A methionine, its flexible, sulfur-containing side chain projecting from a helix beside a β-strand, marks the site studied here on a heavy-metal-associated domain-containing protein from a Bacteroidales bacterium.

Target sequence: MYSTFDVNSDGCLICNSGVMSELGKLQGVFGAEVDFVNNRVVVNHTDEVSREQIAKKLEELGFFELKTDCEL

Starting minibinder, 79 residues: GEEIEEFEADGYTLRFRFDPDEGIFQFIVEKPNGSEMALRLSADTEDEEFEEIIEFFLSDYPEELRRRALEFYRRYRRR

Predicted complex (target, then binder):
């Protein structure tokens, strides 16, 4: 299954680049694309890991998922 | 208009793509177990930053992949 994360980073591309190594080490993750052009991470995984667990891992690595808009 | 190259070492496959119209580099590593890790990065990234990102991206894999990725980047970045 694929989980897509639209992310905001802390602006340090080098500091954030370790995310690929750490995602590759997660149990149940067997693919990922880190897109610094579109600020997006796509993870291919099994149900052994949840979207929320992946989001928390990304946050630890400096990738913060974009929040809901303000309502008018 | 994409430039595409592929290199194999130690059961790993590294694919390179450069889209000159978009100015985007893509690096894809397929591990021997079939899992894939991919990176998309703008050609507008500063040289030193780009090379360090390549080094981090490939740090867990055979060194030969890192050398080939840097050669590809330097060839196409200097255009």
């Amino acid at each position: 299954m694929y989980s897509t994360f639209d992310v905001n980073s802390d602006g340090c591309l080098i500091c954030n680049s370790g995310v690929m190594s750490e995602l590759g080490k997660l149990q149940g993750v067997f693919g990922a694309e880190v897109d610094f052009v579109n600020n997006r991470v796509v993870v291919n995984h099994t149900d052994e890991v949840s979207r929320e667990q992946i989001a928390k891992k990304l946050e630890e690595l400096g990738f913060f998922e974009l929040k809901t808009d303000c309502e008018l | 208009g994409e430039e595409i190259e592929e290199f194999e070492a130690d059961g790993y496959t590294l694919r390179f793509r450069f889209d000159p119209d978009e100015g985007i580099f893509q690096f894809i590593v397929e591990k021997p177990n079939g899992s894939e890790m991919a990176l998309r990065l703008s050609a507008d990234t500063e040289d030193e930053e780009f090379e360090e990102i390549i080094e981090f991206f490939l740090s867990d894999y055979p060194e030969e992949l890192r050398r080939r990725a840097l050669e590809f980047y330097r060839r196409y970045r200097r255009r």

Every structure and binding outcome here is a computational prediction, not a measurement.

In the starting model, the binder's fourth strand pairs with the target's backbone from Phe30 to Phe36, while its first helix lies against the target helix carrying Ser17 and Met20. Each mutant is built on, and compared with, the current lead, the best design so far. Replacements are always in the binder, and the residues they contact belong to the target.

Binder Ile24 rests on target Val37 and Leu39 on Met20 and Phe36, while Glu36 and Arg40 pair with the target strand, Arg40 also forming a salt bridge with Asp35. With p.Ile24Glu + p.Glu36Lys + p.Leu39Val + p.Arg40Trp, would the binder hold on more firmly?

Prediction: No, far less firmly, and no reliable bound arrangement emerges. Giving up nonpolar surface and a salt bridge together is a plausible cause.

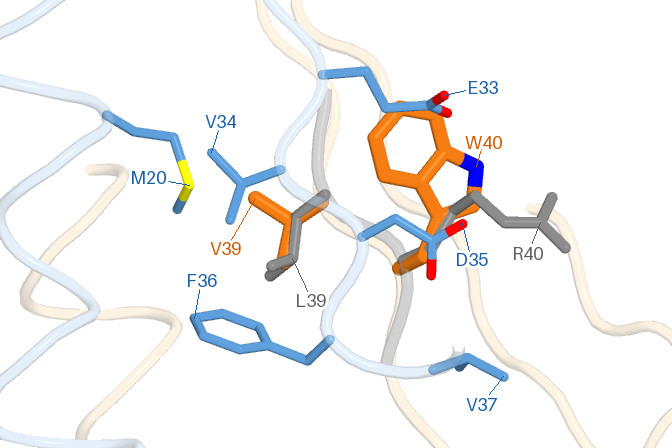
Binder p.Arg40Trp + p.Leu39Val overlaid on the earlier pose near target Met20, Asp35 and Phe36, with old side chains gray, new ones orange and target residues blue. Here and below, any dashes link polar atoms that lie close in one sampled model; the text follows the consensus of the predictions, so the two can differ.

Binder Gln26 hydrogen-bonds to target Glu33, Glu36 and Ala38 pair with the target strand, and Glu52 touches Ile14. Is p.Gln26His + p.Glu36Pro + p.Ala38Phe + p.Glu52Met a stronger or weaker binder than the current lead?

Prediction: Much weaker. Phe38 and Met52 preserve their predecessors' contacts, but His26 disengages and Pro36 loses its backbone bonds. Proline has no amide hydrogen to donate, so it probably disrupts the strand pairing.

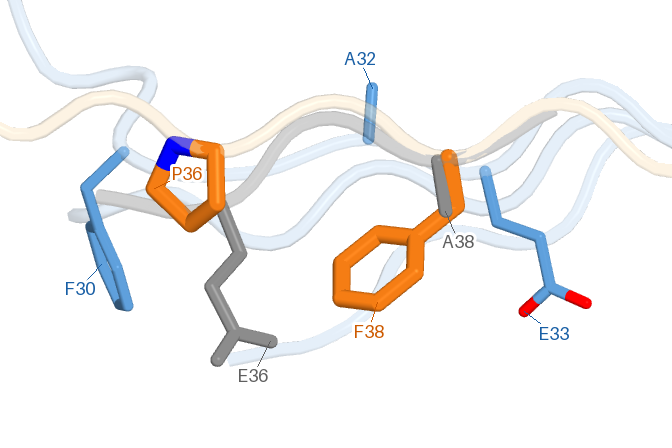
Binder p.Ala38Phe + p.Glu36Pro beside target Phe30, Ala32 and Glu33.

Binder Ser35 lies against target Phe30, Glu36 makes backbone bonds with Phe30 and Ala32, and Phe56 rests on Ser17. Is there any binding benefit from p.Ser35Arg + p.Glu36Trp + p.Phe56Asp?

Prediction: Yes, a predicted benefit, and this mutant becomes the current lead. Arg35 stays on Phe30, Trp36 keeps the pairing while covering Phe30 through Glu33, and Asp56 adds a hydrogen bond to the Gly18 backbone. A broad ring suits the surface around a glycine, and a carboxylate suits exposed backbone amides, so either may contribute.

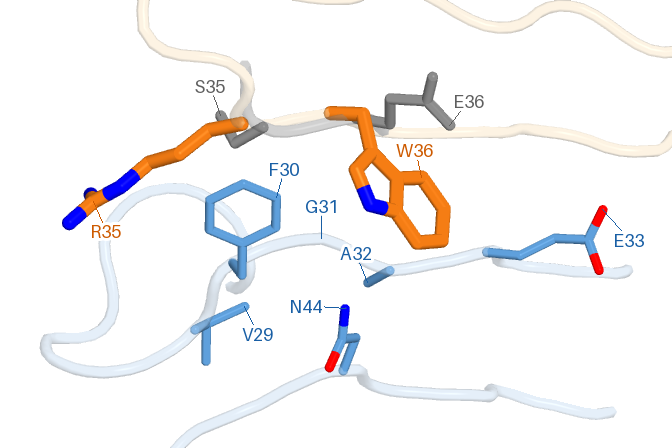
Binder p.Glu36Trp + p.Ser35Arg beside target Val29 through Glu33 and Asn44.

Binder Ala38 pairs with target Ala32 and Val34, Leu39 contacts Met20 and Phe36, Ile53 meets Ser17, and Phe57 meets Met20. What does p.Ala38Met + p.Leu39Tyr + p.Ile53Val + p.Phe57Pro do to binding?

Prediction: It weakens binding. Met38 stays paired, but Tyr39 trades Phe36 for Val34 and Val53 scarcely reaches the target. Pro57 still touches Met20 yet may distort the binder's helix, since neighbouring Asp56 loses its bond to Gly18.

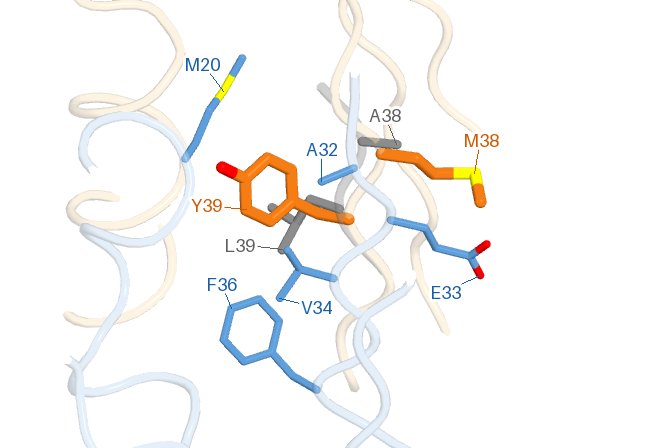
Binder p.Ala38Met + p.Leu39Tyr near target Met20, Val34 and Phe36.

Binder Leu39 and Leu41 both lean on target Phe36, with Leu39 also on Met20 and Arg40 bridging to Asp35. Does p.Leu39Gln + p.Arg40His + p.Leu41Val favour or disfavour binding?

Prediction: It strongly disfavours binding, leaving no dependable model of the complex. Polar or shorter side chains probably cover Phe36 poorly, and histidine lacks arginine's reach and steady charge.

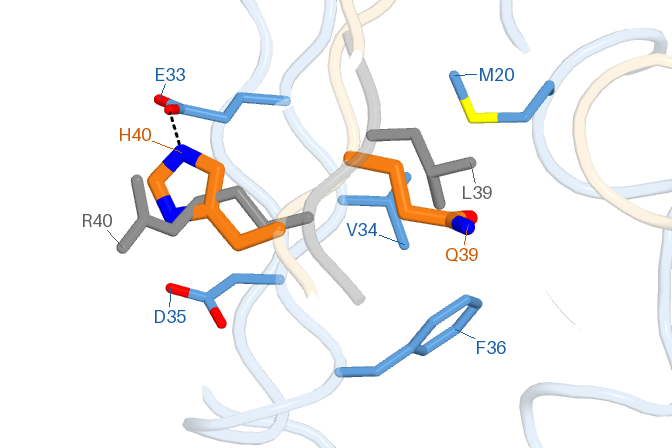
Binder p.Arg40His + p.Leu39Gln with target Met20, Asp35 and Phe36.

Binder Arg35 touches target Phe30, Ala38 sits against Glu33 within the paired strands, and Leu41 contacts Phe36. Would p.Arg35Tyr + p.Ala38Arg + p.Leu41Lys make the binder hold more firmly?

Prediction: No, less firmly. Tyr35 bonds to the backbone of Met20 and Gly24, and Arg38 gains a salt bridge with Glu33. However, Lys41 leaves Phe36, and binder Gln26 and Trp36 lose Glu33, losses that apparently outweigh the new polar contacts.

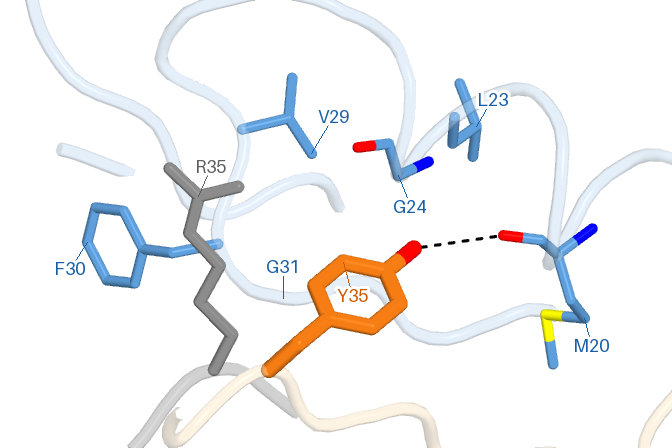
Binder p.Arg35Tyr near target Met20, Gly24 and Phe30.

Binder Gly34 and Ser42 only graze target Phe30 and Val37, respectively, while Phe57 rests on Met20. Does p.Gly34Trp + p.Ser42Asp + p.Phe57Asp bring any binding benefit?

Prediction: None. It is a severe liability, and the binder cannot be placed with confidence. A charge beside nonpolar Met20 may be costly, though there are no contacts to confirm this.

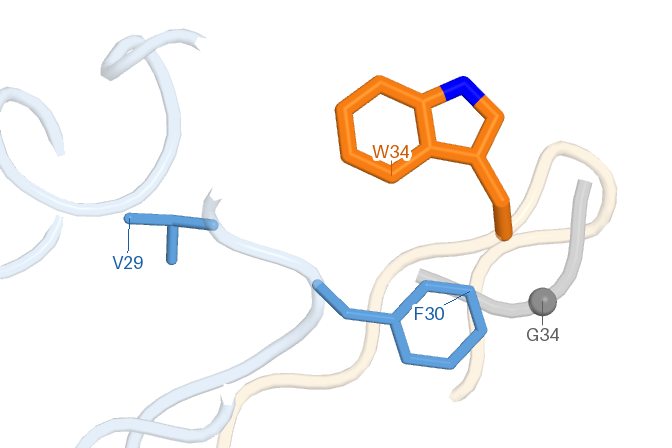
Binder p.Gly34Trp overlaid on the earlier pose beside target Val29 and Phe30.

Binder Ile24 contacts target Val37, Met37 contacts Met20 and Ala32, and Glu49 contacts Ile14. How does p.Ile24Leu + p.Met37Leu + p.Glu49Asp affect binding?

Prediction: Binding holds about steady, and the current lead is retained. All three keep their partners, Leu37 adds Gly24, and binder Asp60 loses its bond to Ser21. These conservative replacements seem to offer much the same chemistry.

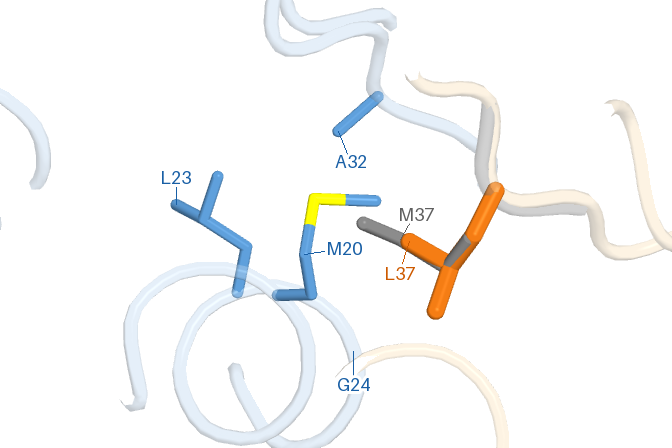
Binder p.Met37Leu among target Met20, Leu23, Gly24 and Ala32.

Binder Ile24 touches target Val37, while Met37 and Leu39 share Met20 and reach Ala32 and Phe36, respectively. Is binding favoured or disfavoured by p.Ile24Tyr + p.Met37Thr + p.Leu39Trp?

Prediction: It is disfavoured. Tyr24 and Trp39 make only glancing contact, and Thr37 keeps Met20 but loses Ala32. The large rings probably fit less well than the aliphatic side chains they replace.

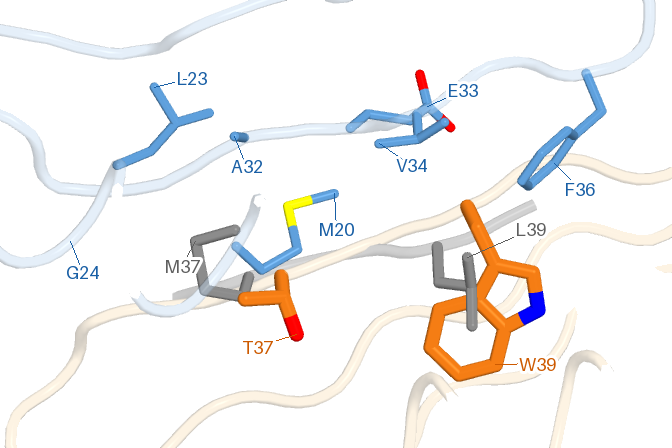
Binder p.Met37Thr + p.Leu39Trp near target Met20, Ala32 and Phe36.

In the current lead's first helix, Glu48 and Glu52 have no consistent partner, Ile53 touches target Ser17, and Phe57 touches Met20. Is p.Glu48Arg + p.Glu52Met + p.Ile53Met + p.Phe57Leu a stronger or weaker binder?

Prediction: Stronger, and it becomes the current lead. Met52 reaches Ile14, Met53 spans Leu13, Ser17 and Phe36, and Leu57 keeps Met20, while Arg48 stays unengaged. Binder Asp56 also gains bonds to the backbone of Val19 and Met20. Flexible nonpolar side chains may let the helices settle together, though no single replacement can take the credit.

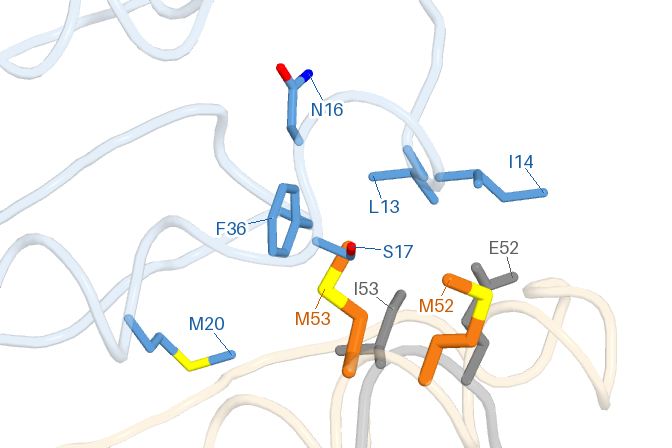
Binder p.Ile53Met + p.Glu52Met beside target Leu13, Ile14, Ser17 and Phe36.

Binder Gln26 bonds to target Glu33, Leu39 contacts Met20 and Phe36, Glu49 lies on Leu13 and Ile14, and Leu57 meets Met20. Carrying p.Gln26Met + p.Leu39Tyr + p.Glu49Gly + p.Leu57Gly, would the binder grip more firmly?

Prediction: No, less firmly. Met26 cannot keep the hydrogen bond, Tyr39 again exchanges Phe36 for Val34, and both glycines hardly meet the target. Glycine probably also loosens the binder's helix.

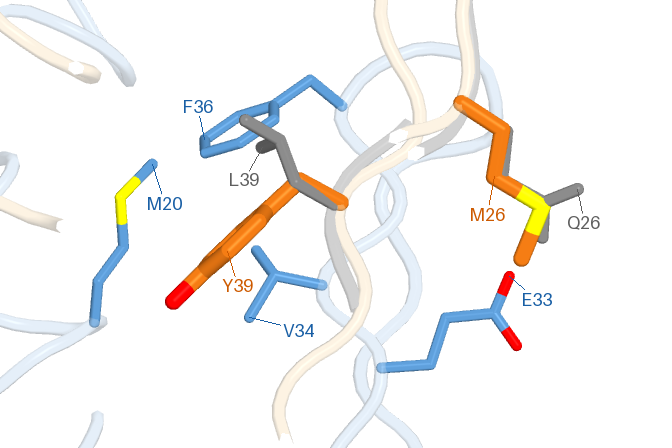
Binder p.Leu39Tyr + p.Gln26Met with target Met20, Glu33, Val34 and Phe36.

Binder Ile24 touches target Val37, Met37 touches Met20 and Ala32, and Asp56 bonds to the backbone of Val19 through Ser21 and to the Ser21 side chain. Is p.Ile24Leu + p.Met37Leu + p.Asp56Thr stronger or weaker than the current lead?

Prediction: Weaker. Thr56 merely rests on Ser17, Leu24 slips from Val37, and Leu37 loses Ala32. Both leucines are tolerated in an earlier mutant, so suspicion falls on the missing aspartate bonds.

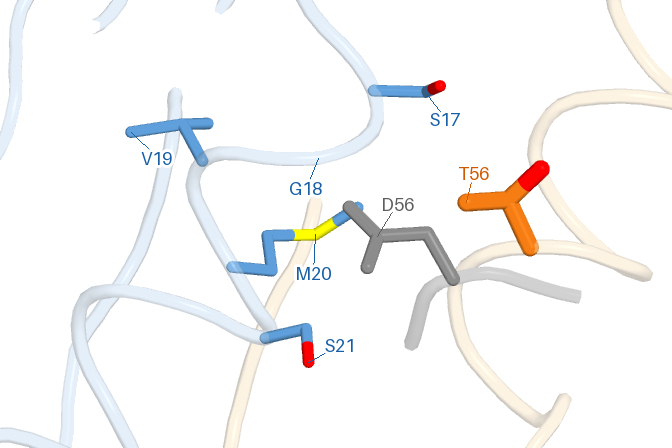
Binder p.Asp56Thr beside target Ser17 through Ser21.

Binder Ile24 sits on target Val37, Gln26 bonds to Glu33, and Asp56 engages Ser17 through Ser21. Does binding gain anything from p.Ile24Thr + p.Gln26Arg + p.Asp56Asn?

Prediction: Nothing; the combination is a liability. Thr24 keeps Val37, Arg26 forms a salt bridge with Glu33, and Asn56 bonds to the backbone of Ser17, Met20 and Ser21. These contacts do not readily explain the decline, although a neutral amide may accept hydrogen bonds less strongly than a carboxylate.

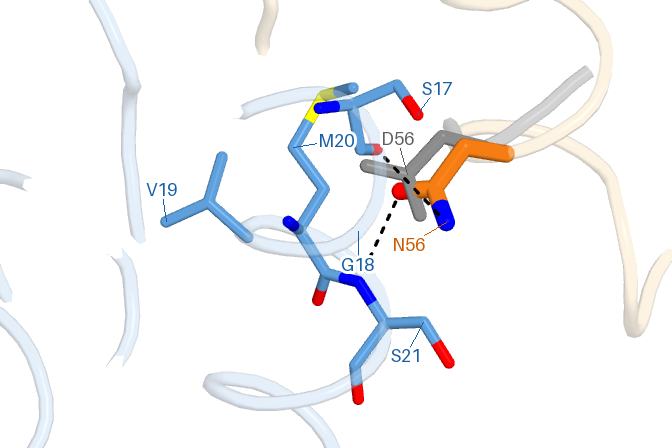
Binder p.Asp56Asn beside target Ser17 through Ser21.

Binder Asn33, in a loop, brushes target Phe30, Leu39 lies against Met20 and Phe36, and Asp56 bonds to the target helix. What happens to binding with p.Asn33Leu + p.Leu39Glu + p.Asp56Lys?

Prediction: It weakens sharply, with no trustworthy bound structure. Glu39 would put a charge against nonpolar side chains, and lysine's side chain cannot accept the hydrogen bonds that aspartate does, so both are plausible causes.

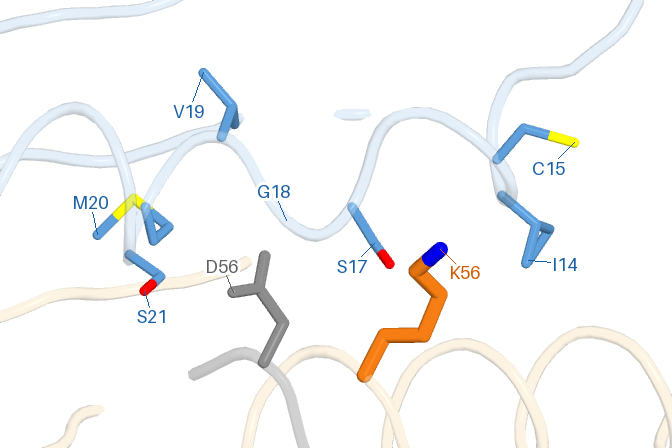
Binder p.Asp56Lys with target Ile14, Cys15 and Ser17 through Ser21.

Binder Ala38 pairs with the target strand, Leu39 contacts Met20 and Phe36, Ser42 skims Val37, and Asp56 bonds to Val19 through Ser21. Does p.Ala38Met + p.Leu39Gln + p.Ser42Pro + p.Asp56Phe favour or disfavour binding?

Prediction: It heavily disfavours binding. Met38 and Gln39 keep the old partners and Pro42 settles on Val37, but Phe56 only brushes Ile14 and Ser17. Losing the aspartate's bonds probably compounds the cost of a polar residue at binder position 39.

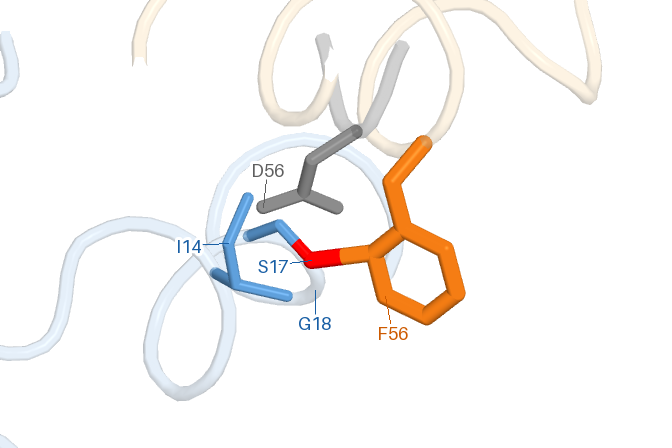
Binder p.Asp56Phe near target Ile14, Ser17 and Gly18, with the old binder overlaid on the new pose.

Binder Ile24 meets target Val37, Leu39 and Leu57 share Met20, and Arg40 bridges to Asp35. Would the binder hold more firmly with p.Ile24Glu + p.Leu39Ile + p.Arg40Asn + p.Leu57Glu?

Prediction: No, far less firmly. Glu24 keeps Val37 and Glu57 gains backbone bonds from Gly18 to Ser21, but Ile39 retains only Phe36, and Asn40 reduces the salt bridge to a hydrogen bond. Binder Met53 also leaves Ser17 and Phe36. The extra hydrogen bonds seemingly cannot repay the lost packing and charge pairing.

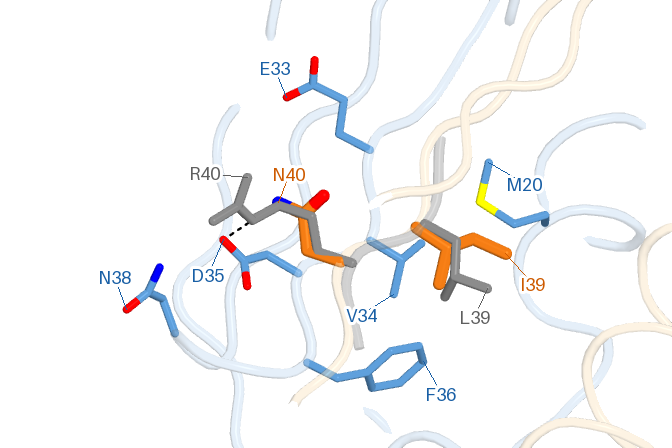
Binder p.Arg40Asn + p.Leu39Ile near target Met20, Asp35 and Phe36.

Binder Gly34 grazes target Phe30, Trp36 covers Phe30 through Glu33, Ala38 pairs with Ala32 and Val34, and Leu39 spans Met20 and Phe36. Is p.Gly34Val + p.Trp36Phe + p.Ala38Met + p.Leu39Ile a stronger or weaker binder than the current lead?

Prediction: Weaker. Val34 and Met38 leave their contacts unchanged, but Phe36 of the binder packs against Glu33 alone, and Ile39 again misses Met20. The strands stay paired, which points to reduced side-chain coverage as the likely cause.

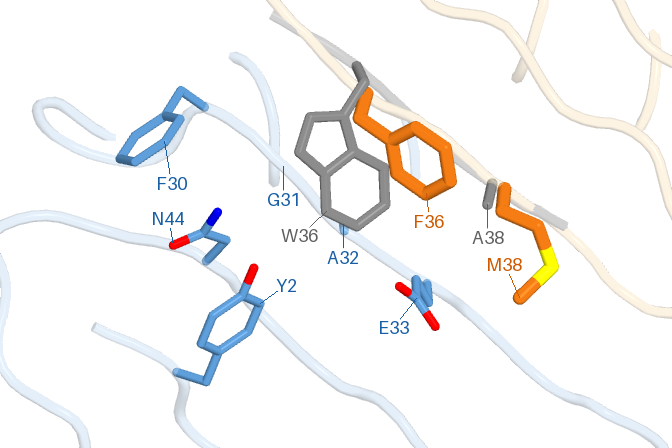
Binder p.Trp36Phe + p.Ala38Met beside target Tyr2, Phe30 through Glu33 and Asn44.

Binder Trp36 lies across target Phe30 through Glu33, Arg40 pairs its charge with Asp35, and Ser42 scarcely reaches Val37. Is there any binding benefit from p.Trp36His + p.Arg40Ile + p.Ser42Arg?

Prediction: None, and the liability is large. His36 bonds to Asn44 but covers only Gly31, Ile40 stays paired without the salt bridge, and Arg42 adds no contact. An arginine farther along the strand apparently cannot make up for these losses.

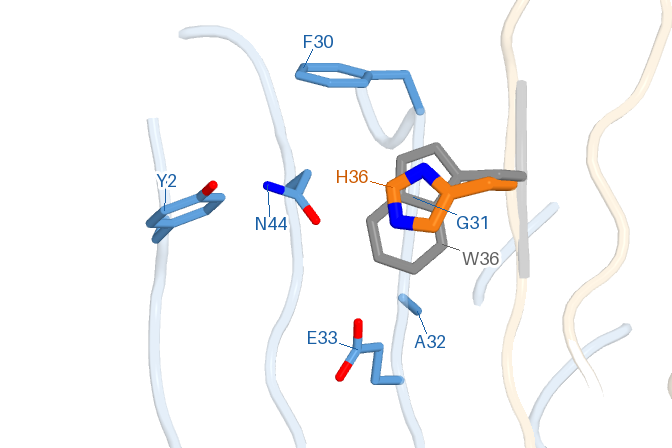
Binder p.Trp36His beside target Phe30 through Glu33 and Asn44.

Binder Ala38 and Arg40 pair with the target backbone, Arg40 also bridging to Asp35, while Leu39 contacts Met20 and Phe36 and loop residue Ser59 brushes Ser21. What does p.Ala38Leu + p.Leu39Tyr + p.Arg40Gly + p.Ser59Leu do to binding?

Prediction: It weakens binding greatly, and no convincing complex forms. Glycine removes the charged side chain and may make the strand too flexible, while its bulkier neighbours may fit poorly.

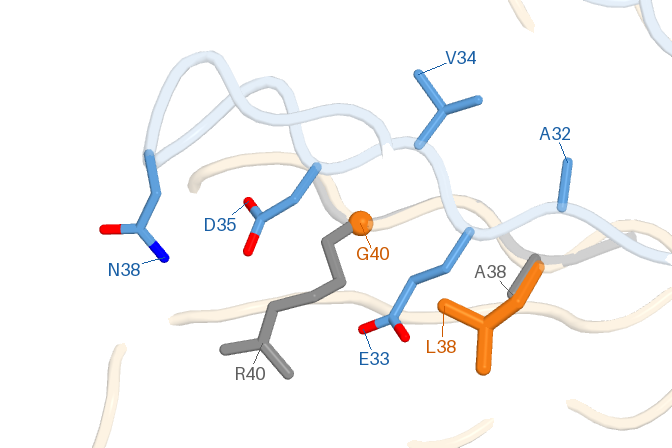
Binder p.Arg40Gly + p.Ala38Leu with target Ala32 through Asp35 and Asn38.

The best design overall carries p.Ser35Arg + p.Glu36Trp + p.Phe56Asp together with p.Glu48Arg + p.Glu52Met + p.Ile53Met + p.Phe57Leu. It is predicted to bind far better than the starting design, and its interface is modelled with confidence.

Final sequence: GEEIEEFEADGYTLRFRFDPDEGIFQFIVEKPNGRWMALRLSADTEDREFEMMIEDLLSDYPEELRRRALEFYRRYRRR

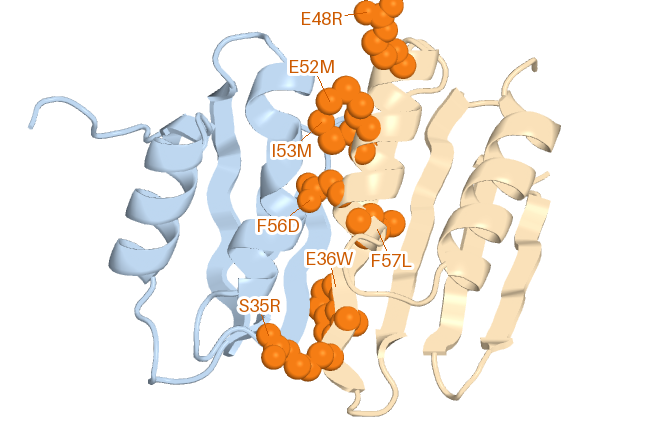
The whole final complex, with the target pale blue, the binder pale orange and side chains that differ from the start shown as orange spheres.

The predictions favour a binder strand that pairs with the target from Phe30 to Phe36. Along it, they favour a broad tryptophan at binder position 36, methionine or leucine at 37, a small alanine at 38, leucine at 39 against target Met20 and Phe36, arginine at 40 opposite Asp35, and leucine at 41 against Phe36. On the neighbouring binder strand, an aliphatic residue at 24 meets Val37 and Gln26 bonds to Glu33.

In the binder's helix, the models favour methionines at 52 and 53 to reach target Ile14, Leu13 and Phe36, aspartate at 56 to accept hydrogen bonds from Val19 through Ser21, and a nonpolar residue such as leucine at 57 against Met20.

They disfavour proline within the paired strand, proline or glycine in the contacting helix, charges at binder positions 39, 41 and 57, and giving up Leu39, Arg40 or Asp56, even when new polar contacts appear in exchange. Because every mutant combines replacements, each of these preferences is an inference from the overall pattern.